# Minibinder edits against a Pseudomonadota short chain dehydrogenase

The target is a short chain dehydrogenase from Pseudomonadota.

Target sequence: MRGQSLAKVTGETMLQVFNIDCVGPLRVVQRLAERVAVAKGVIANVSSKMGSSEDNSSGGTYAYRAAKAGLVIVSKSMAVDLAPLGVQVITLHPGWVATDMTGNSGLIDVDTSVAGMCRVINEARDYSPGQFIAFDGKVVPY

Starting binder: MKKAIVALMQDENGESGIIVGPNSEAFTKEDAKDVKKYLKENVEGVKPKLIYLKDASPEELRKVVKEMMESMR

This is the structural model for those sequences.
């Protein structure tokens, strides 16, 4: 997430990241919501704890944080709007996942993140509509 | 668990994922193609990866999501 500090982030980067990470999921749901509703299905939007205002103690990362926070509130609107149609919506935090390209980043491996998220999705109706939930089942503050 | 669509969208500045309808009987592979086309046309710079799962058992969903997340990072 380079070039996203206060001194370096551009308006173009802000809009581009928002378009991918927030608008993208909304566009998917716009195209599929009716079919999900027919099936009484589940939507799981993959956000990040970096989009949590309450959890933000480190600052920075303006574009990514804004886009992921936007997705959290957009996901909540989806949950409210689609609940009458029998659709459950949840918002996921995948954890701080270590990858081959991150060097010393990440606290969990990909397999742990995926297993956790799949469990949360399988239990999606046990959560409040639009709830922000980490891979380990813990609630993430807004 | 029945049909699902897993969508990943990424570029050099951001990444996003969404899992839609693991319990949906209404989805088709044409729906996945439609979403992919729509994302390409309406989200500049995105490289969407859409996977349609005819049988979205918990084990199969885990395999697909793991592979996609590894390719996103």
């Amino acid at each position: 997430m380079r070039g996203q500090s206060l001194a370096k982030v551009t308006g173009e980067t802000m809009l581009q990241v928002f378009n991918i990470d927030c608008v993208g999921p909304l566009r998917v749901v716009q195209r599929l919501a009716e079919r999900v509703a027919v099936a009484k299905g589940v939507i799981a939007n993959v956000s990040s704890k970096m989009g949590s205002s309450e959890d933000n103690s480190s600052g920075g990362t303006y574009a990514y944080r804004a886009a992921k926070a936007g997705l959290v509130i957009v996901s909540k609107s989806m949950a409210v709007d689609l609940a009458p149609l029998g659709v459950q919506v949840i918002t996921l935090h995948p954890g701080w996942v270590a990858t081959d390209m991150t060097g010393n980043s990440g606290l969990i491996d990909v397999d742990t993140s995926v297993a956790g998220m799949c469990r949360v999705i399988n239990e999606a109706r046990d959560y409040s509509p639009g709830q922000f939930i980490a891979f380990d089942g813990k609630v993430v503050p807004y | 668990m029945k049909k699902a669509i897993v969508a990943l969208m990424q570029d050099e500045n951001g990444e996003s994922g969404i899992i839609v309808g693991p319990n949906s009987e209404a989805f088709t592979k044409e729906d996945a193609k439609d979403v992919k086309k729509y994302l390409k046309e309406n989200v500049e710079g995105v490289k969407p990866k859409l996977i349609y799962l005819k049988d979205a058992s918990p084990e199969e969903l885990r395999k697909v999501v793991k592979e996609m997340m590894e390719s996103m990072r």

All structures and binding effects here are computed estimates, untested by experiment.

## Strand 2, the loops and the helices

The first candidate is S16K+R73N. Binder S16, in strand 2, rests against target D21 and P25, while the terminal R73 hydrogen-bonds to the backbone of target V97 and touches T99. Bearing these edits, the binder is predicted to bind less strongly. The model cannot place it reliably. Lysine may crowd the serine's site, or asparagine may fall short of V97, but neither edit is tested alone.

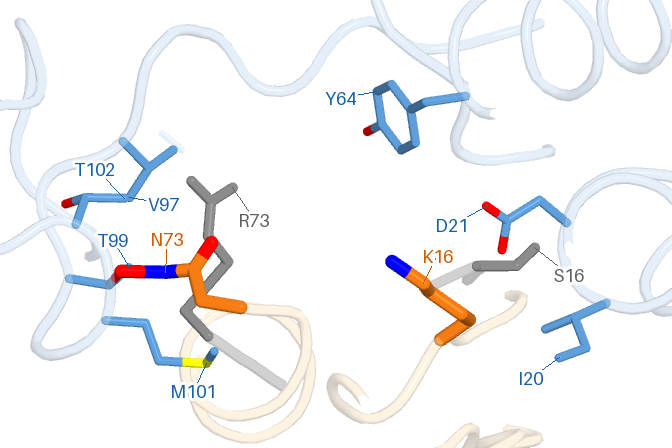
S16K+R73N near target D21, Y64, V97 and T99, with old side chains gray, new ones orange and target residues blue. The close-ups each come from a single predicted structure, whose polar contacts are dashed; the text counts only contacts that most of the models share.

P58A changes a helix 2 proline that has no lasting target contact. Predicted binding is about the same, so the starting design remains the running best. Alanine makes no steady contact either, which probably explains the indifference.

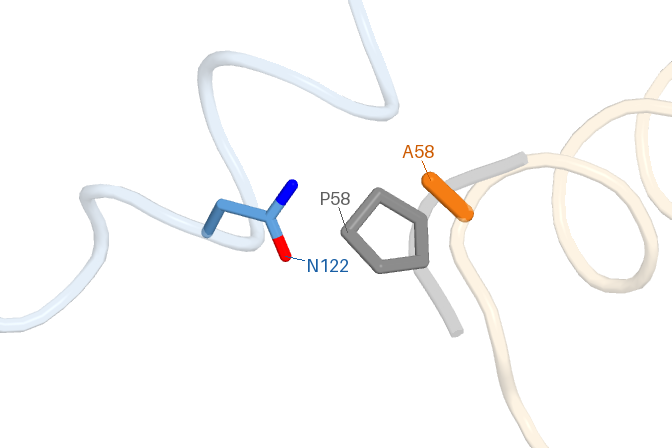
P58A beside target N122.

In N13Y+V35I, the binder's loop residue N13 hydrogen-bonds to target Q16, and V35 in helix 1 leans on target V28 and L32. The outlook is likely neutral, and neither edit is kept. Tyrosine trades the hydrogen bond for packing against target T13, Q16 and V17, while isoleucine also reaches target R31. The added surface brings no net gain.

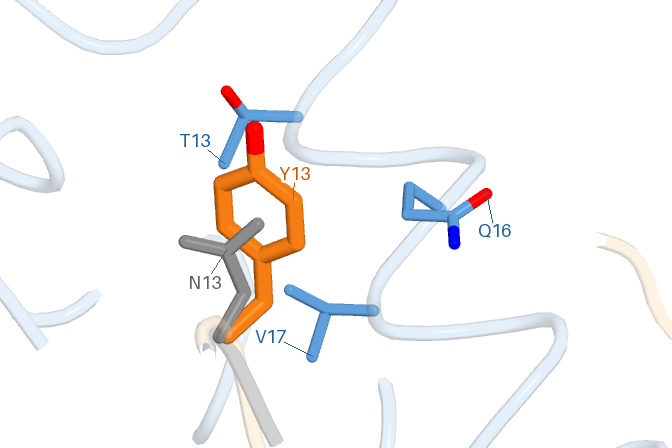
N13Y with target T13, Q16 and V17.

## Helix 1 and the following loop

L39K replaces a helix 1 leucine lying against target V28. With this edit, the complex is expected to form less readily. No dependable bound arrangement emerges, plausibly because a charged amine is costly to bury against valine.

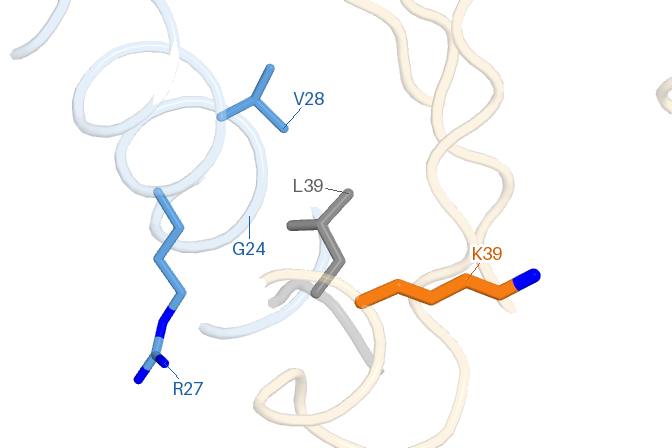
L39K with target G24, R27 and V28.

Y38H+V65I edits both helices. Binder Y38 hydrogen-bonds to target R27 and lies along R27 and R31, and binder V65 touches target V114. This mutant should bind more avidly, and it becomes the running best. Histidine keeps the packing without the hydrogen bond, and binder N42 now also meets target R27. Isoleucine stays on V114 and may fit it more snugly, though either edit could account for the gain.

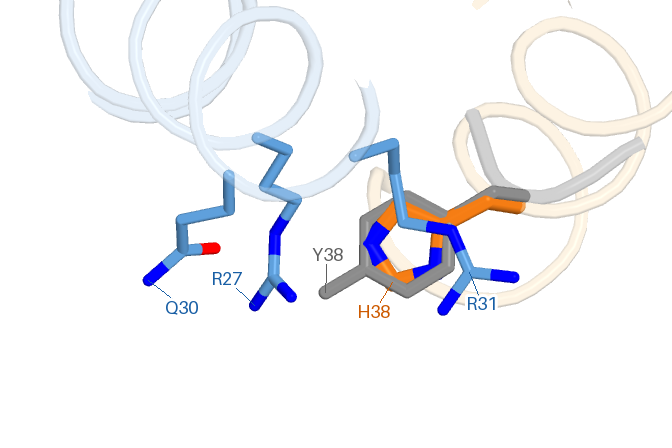
Y38H with target R27, Q30 and R31.

E44D shortens a loop glutamate that only grazes target N19. Engagement will likely be impaired, so E44 stays. Aspartate brushes target N19 and I20, while binder F27 loses target L32 and binder R62 loses target C118. The local contacts do not explain the decline.

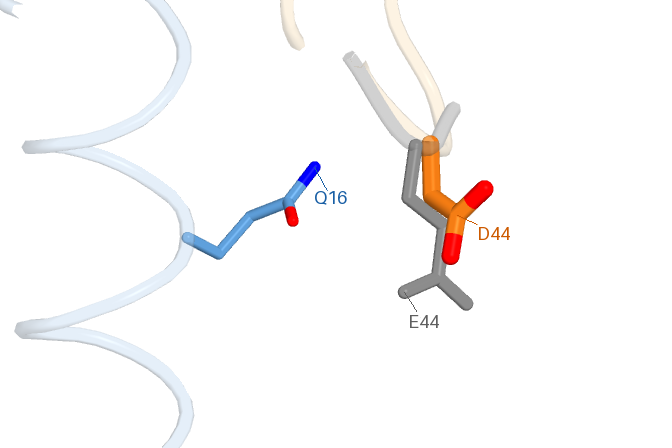
E44D near target Q16.

## Helix 2 and strand 2

M69I alters a helix 2 methionine nestled against target P94, V114 and M117. Bearing it, the binder is predicted to bind less strongly. Isoleucine keeps P94 and M117 and picks up V97, but loses V114. A flexible, unbranched chain may follow this nonpolar surface better.

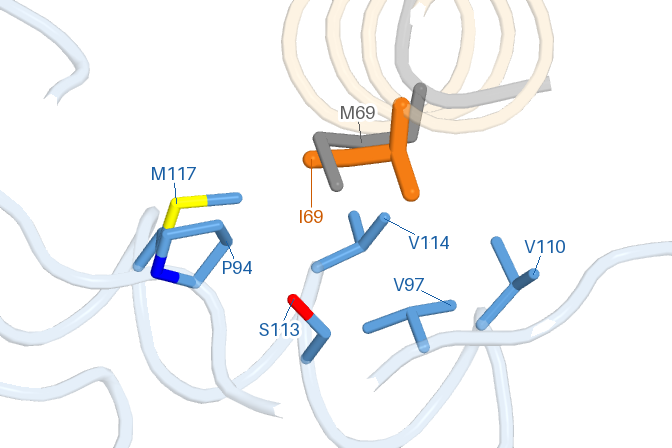
M69I among target P94, V97, V114 and M117.

Next is E15W+R62E. Binder E15, in strand 2, touches target Y64 and hydrogen-bonds through its backbone to target D21 and K68. Binder R62, in helix 2, lies on target V114 and C118. Modelled binding is stronger, and both edits join the running best. Tryptophan retains the backbone bonds, packs against target V46 and M101, and hydrogen-bonds to Y64. Glutamate keeps the arginine's partners. Burying the large ring is a plausible benefit, but its share cannot be separated from that of R62E.

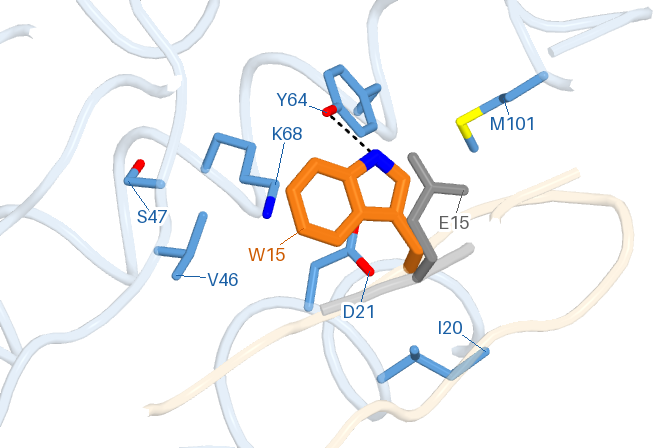
E15W with target D21, V46, Y64, K68 and M101.

G17S adds a side chain where the binder's strand 2 pairs, backbone to backbone, with target V46. The predicted outlook is strongly negative. That hydrogen bond disappears, and serine only skims target P25, A44 and N45. The paired strands probably leave room for nothing larger than glycine.

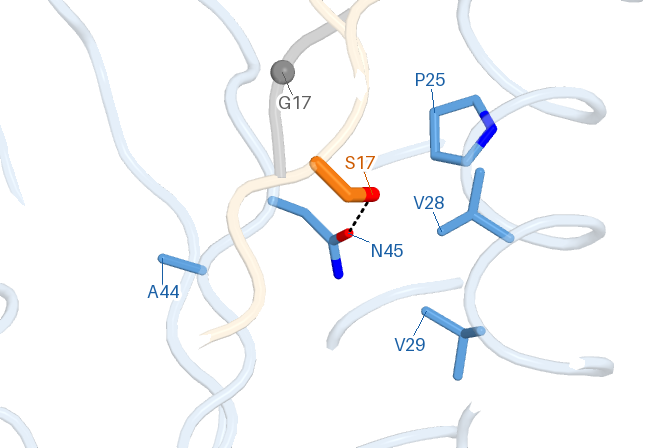
G17S with target P25, A44 and N45, with the old binder laid onto the new pose.

E62L revisits the helix 2 position touching target V114 and C118. The complex is expected to form far less readily, so E62 stays. Leucine contacts V114 and A115 but not C118, and elsewhere binder D11 sits near the like-charged target D21. Since arginine and glutamate both appear in workable models, this site may suit a long side chain with a polar tip.

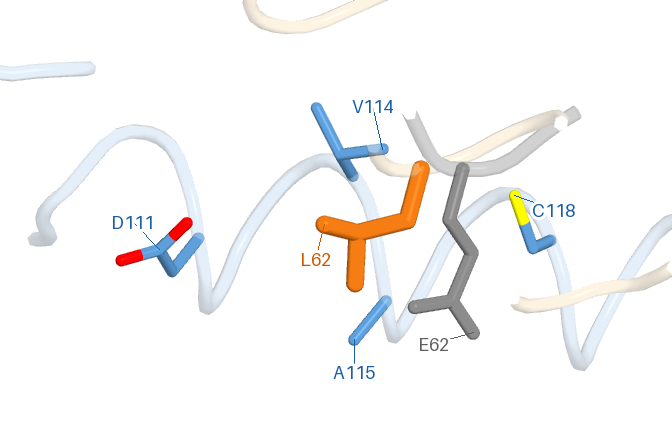
E62L with target V114, A115 and C118.

## Strand 2 and nearby positions

S24V changes a loop serine that makes only glancing contact with target A39. The mutant should bind much less avidly than the running best. Its placement on the target is uncertain. So slight a contact hardly explains this, though a branched nonpolar residue might distort the loop.

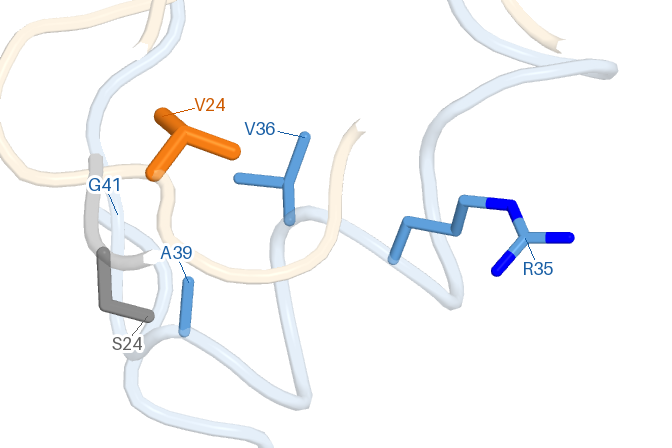
S24V near target R35, V36, A39 and G41.

G21I sits at the end of strand 2, where the binder's backbone hydrogen-bonds to that of target V42. Engagement will likely be enhanced, and the edit is carried forward. The backbone bond persists, and binder P22 gains contact with target V36. Isoleucine adds no clear packing of its own, so its preference for an extended backbone may be what helps.

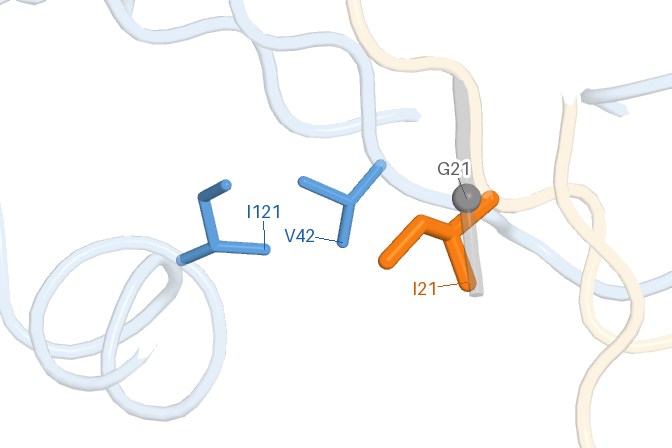
G21I with target V42 and I121.

In I19T+I65V, binder I19 pairs with the backbone of target A44 and packs against target I121, while binder I65 touches target V114. With these edits, the binder is predicted to bind less strongly. Threonine gives up both partners, instead touching target V28 and hydrogen-bonding to N45, which suggests a displaced strand. The restored valine contacts target V114 and C118. Either edit could contribute, and neither is kept.

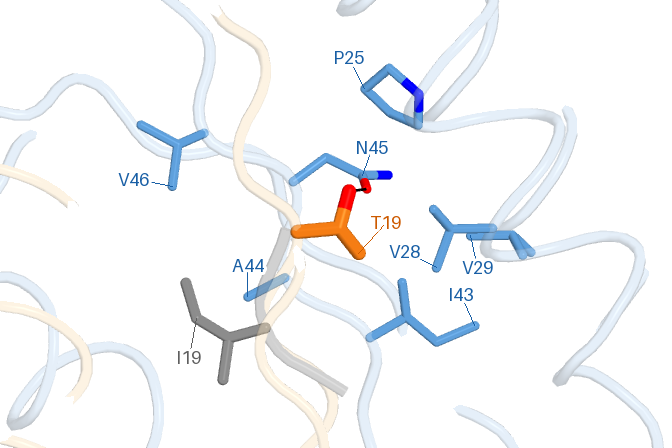
I19T with target V28, A44 and N45.

S16H+M72L returns to binder S16, which now hydrogen-bonds to the backbone of target I20 and touches D21 and P25. Binder M72, near the chain's end, has only marginal contact with target M101. Computed binding is far weaker. Histidine hydrogen-bonds to target D21 and touches Y64, but neighboring binder W15 loses its hydrogen bonds to target D21, Y64 and K68. Leucine remains marginal. As with lysine, bulk at 16 is a suspect, although both were tried only in pairs.

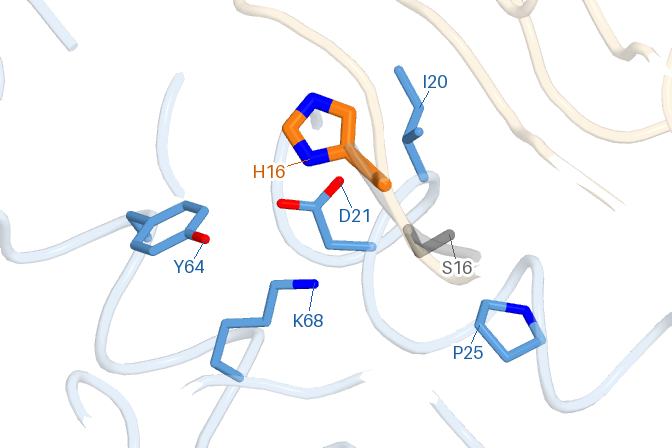
S16H with target I20, D21, P25, Y64 and K68.

## The helix ends

D31E+N42P edits helix 1, where binder D31 forms a salt bridge with target R35 and binder N42 touches target R27. The predicted outlook is sharply negative. Both new residues keep those contacts, but binder A26 loses its backbone bond to R35 and binder V43 leaves target I20. Proline lacks an amide hydrogen and may disturb the helix end, although the longer glutamate could also matter.

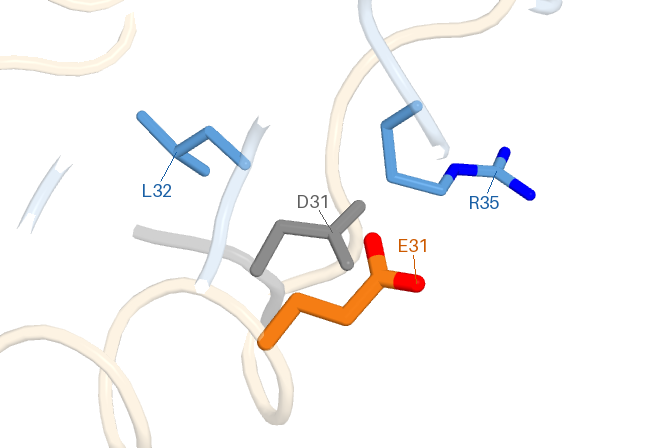
D31E with target L32 and R35.

P58W changes the helix 2 proline, which still has no regular target partner. The complex is expected to form more readily, and the edit is kept. Tryptophan packs against target C118, I121 and N122, apparently covering surface that proline and alanine are too small to reach.

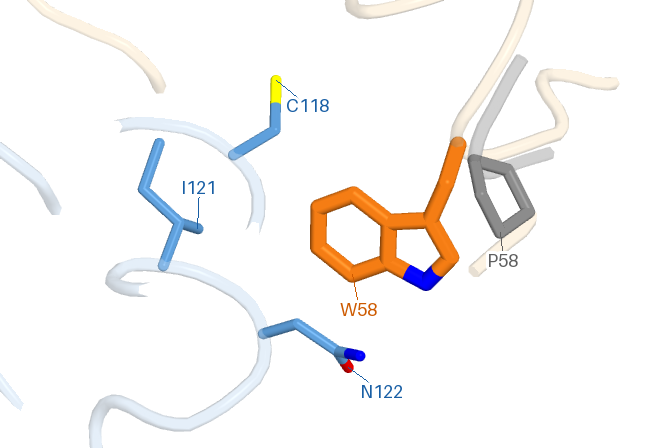
P58W with target C118, I121 and N122.

## What the target wants

The best design overall carries E15W+G21I+Y38H+P58W+R62E+V65I. It has a confidently modelled interface and is predicted to bind far better than the start.

Final binder: MKKAIVALMQDENGWSGIIVIPNSEAFTKEDAKDVKKHLKENVEGVKPKLIYLKDASWEELEKVIKEMMESMR

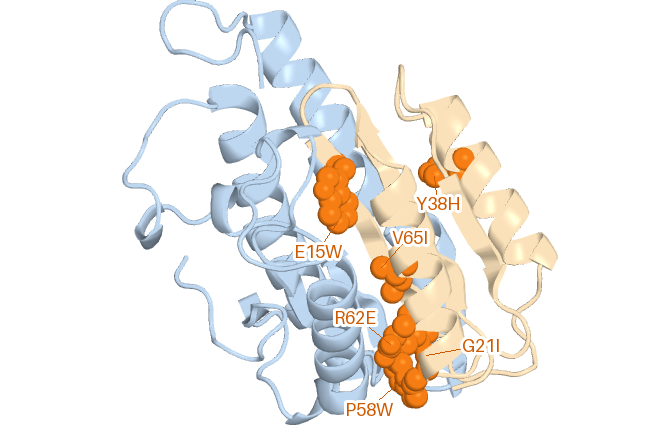
The final complex, with the target pale blue, the binder pale orange and side chains changed from the start as orange spheres.

The predictions favor a binder strand whose positions 17, 19 and 21 pair with the backbone of target V46, A44 and V42. They prefer glycine at 17 and isoleucine at 21. The favored strand also carries I19 against target I121, a small S16, and W15 against target V46 and P94.

On one side, nonpolar binder residues I18, V20, F27, V35 and L39 cover the patch around target V28 and L32. Binder D31 and D34 pair with target R35 and R31, and binder H38 lies along R27 and R31. On the other side, helix 2 does best with a large aromatic at 58, glutamate at 62, isoleucine at 65 and methionine at 69, while binder K66 forms a salt bridge with target D111.

The predictions argue against serine at 17, lysine at 39, leucine at 62 and isoleucine at 69. Even lightly contacting loop positions are sensitive, as S24V and E44D suggest. Bulk at 16, threonine at 19 and proline at 42 also warrant caution, though that evidence comes only from paired edits.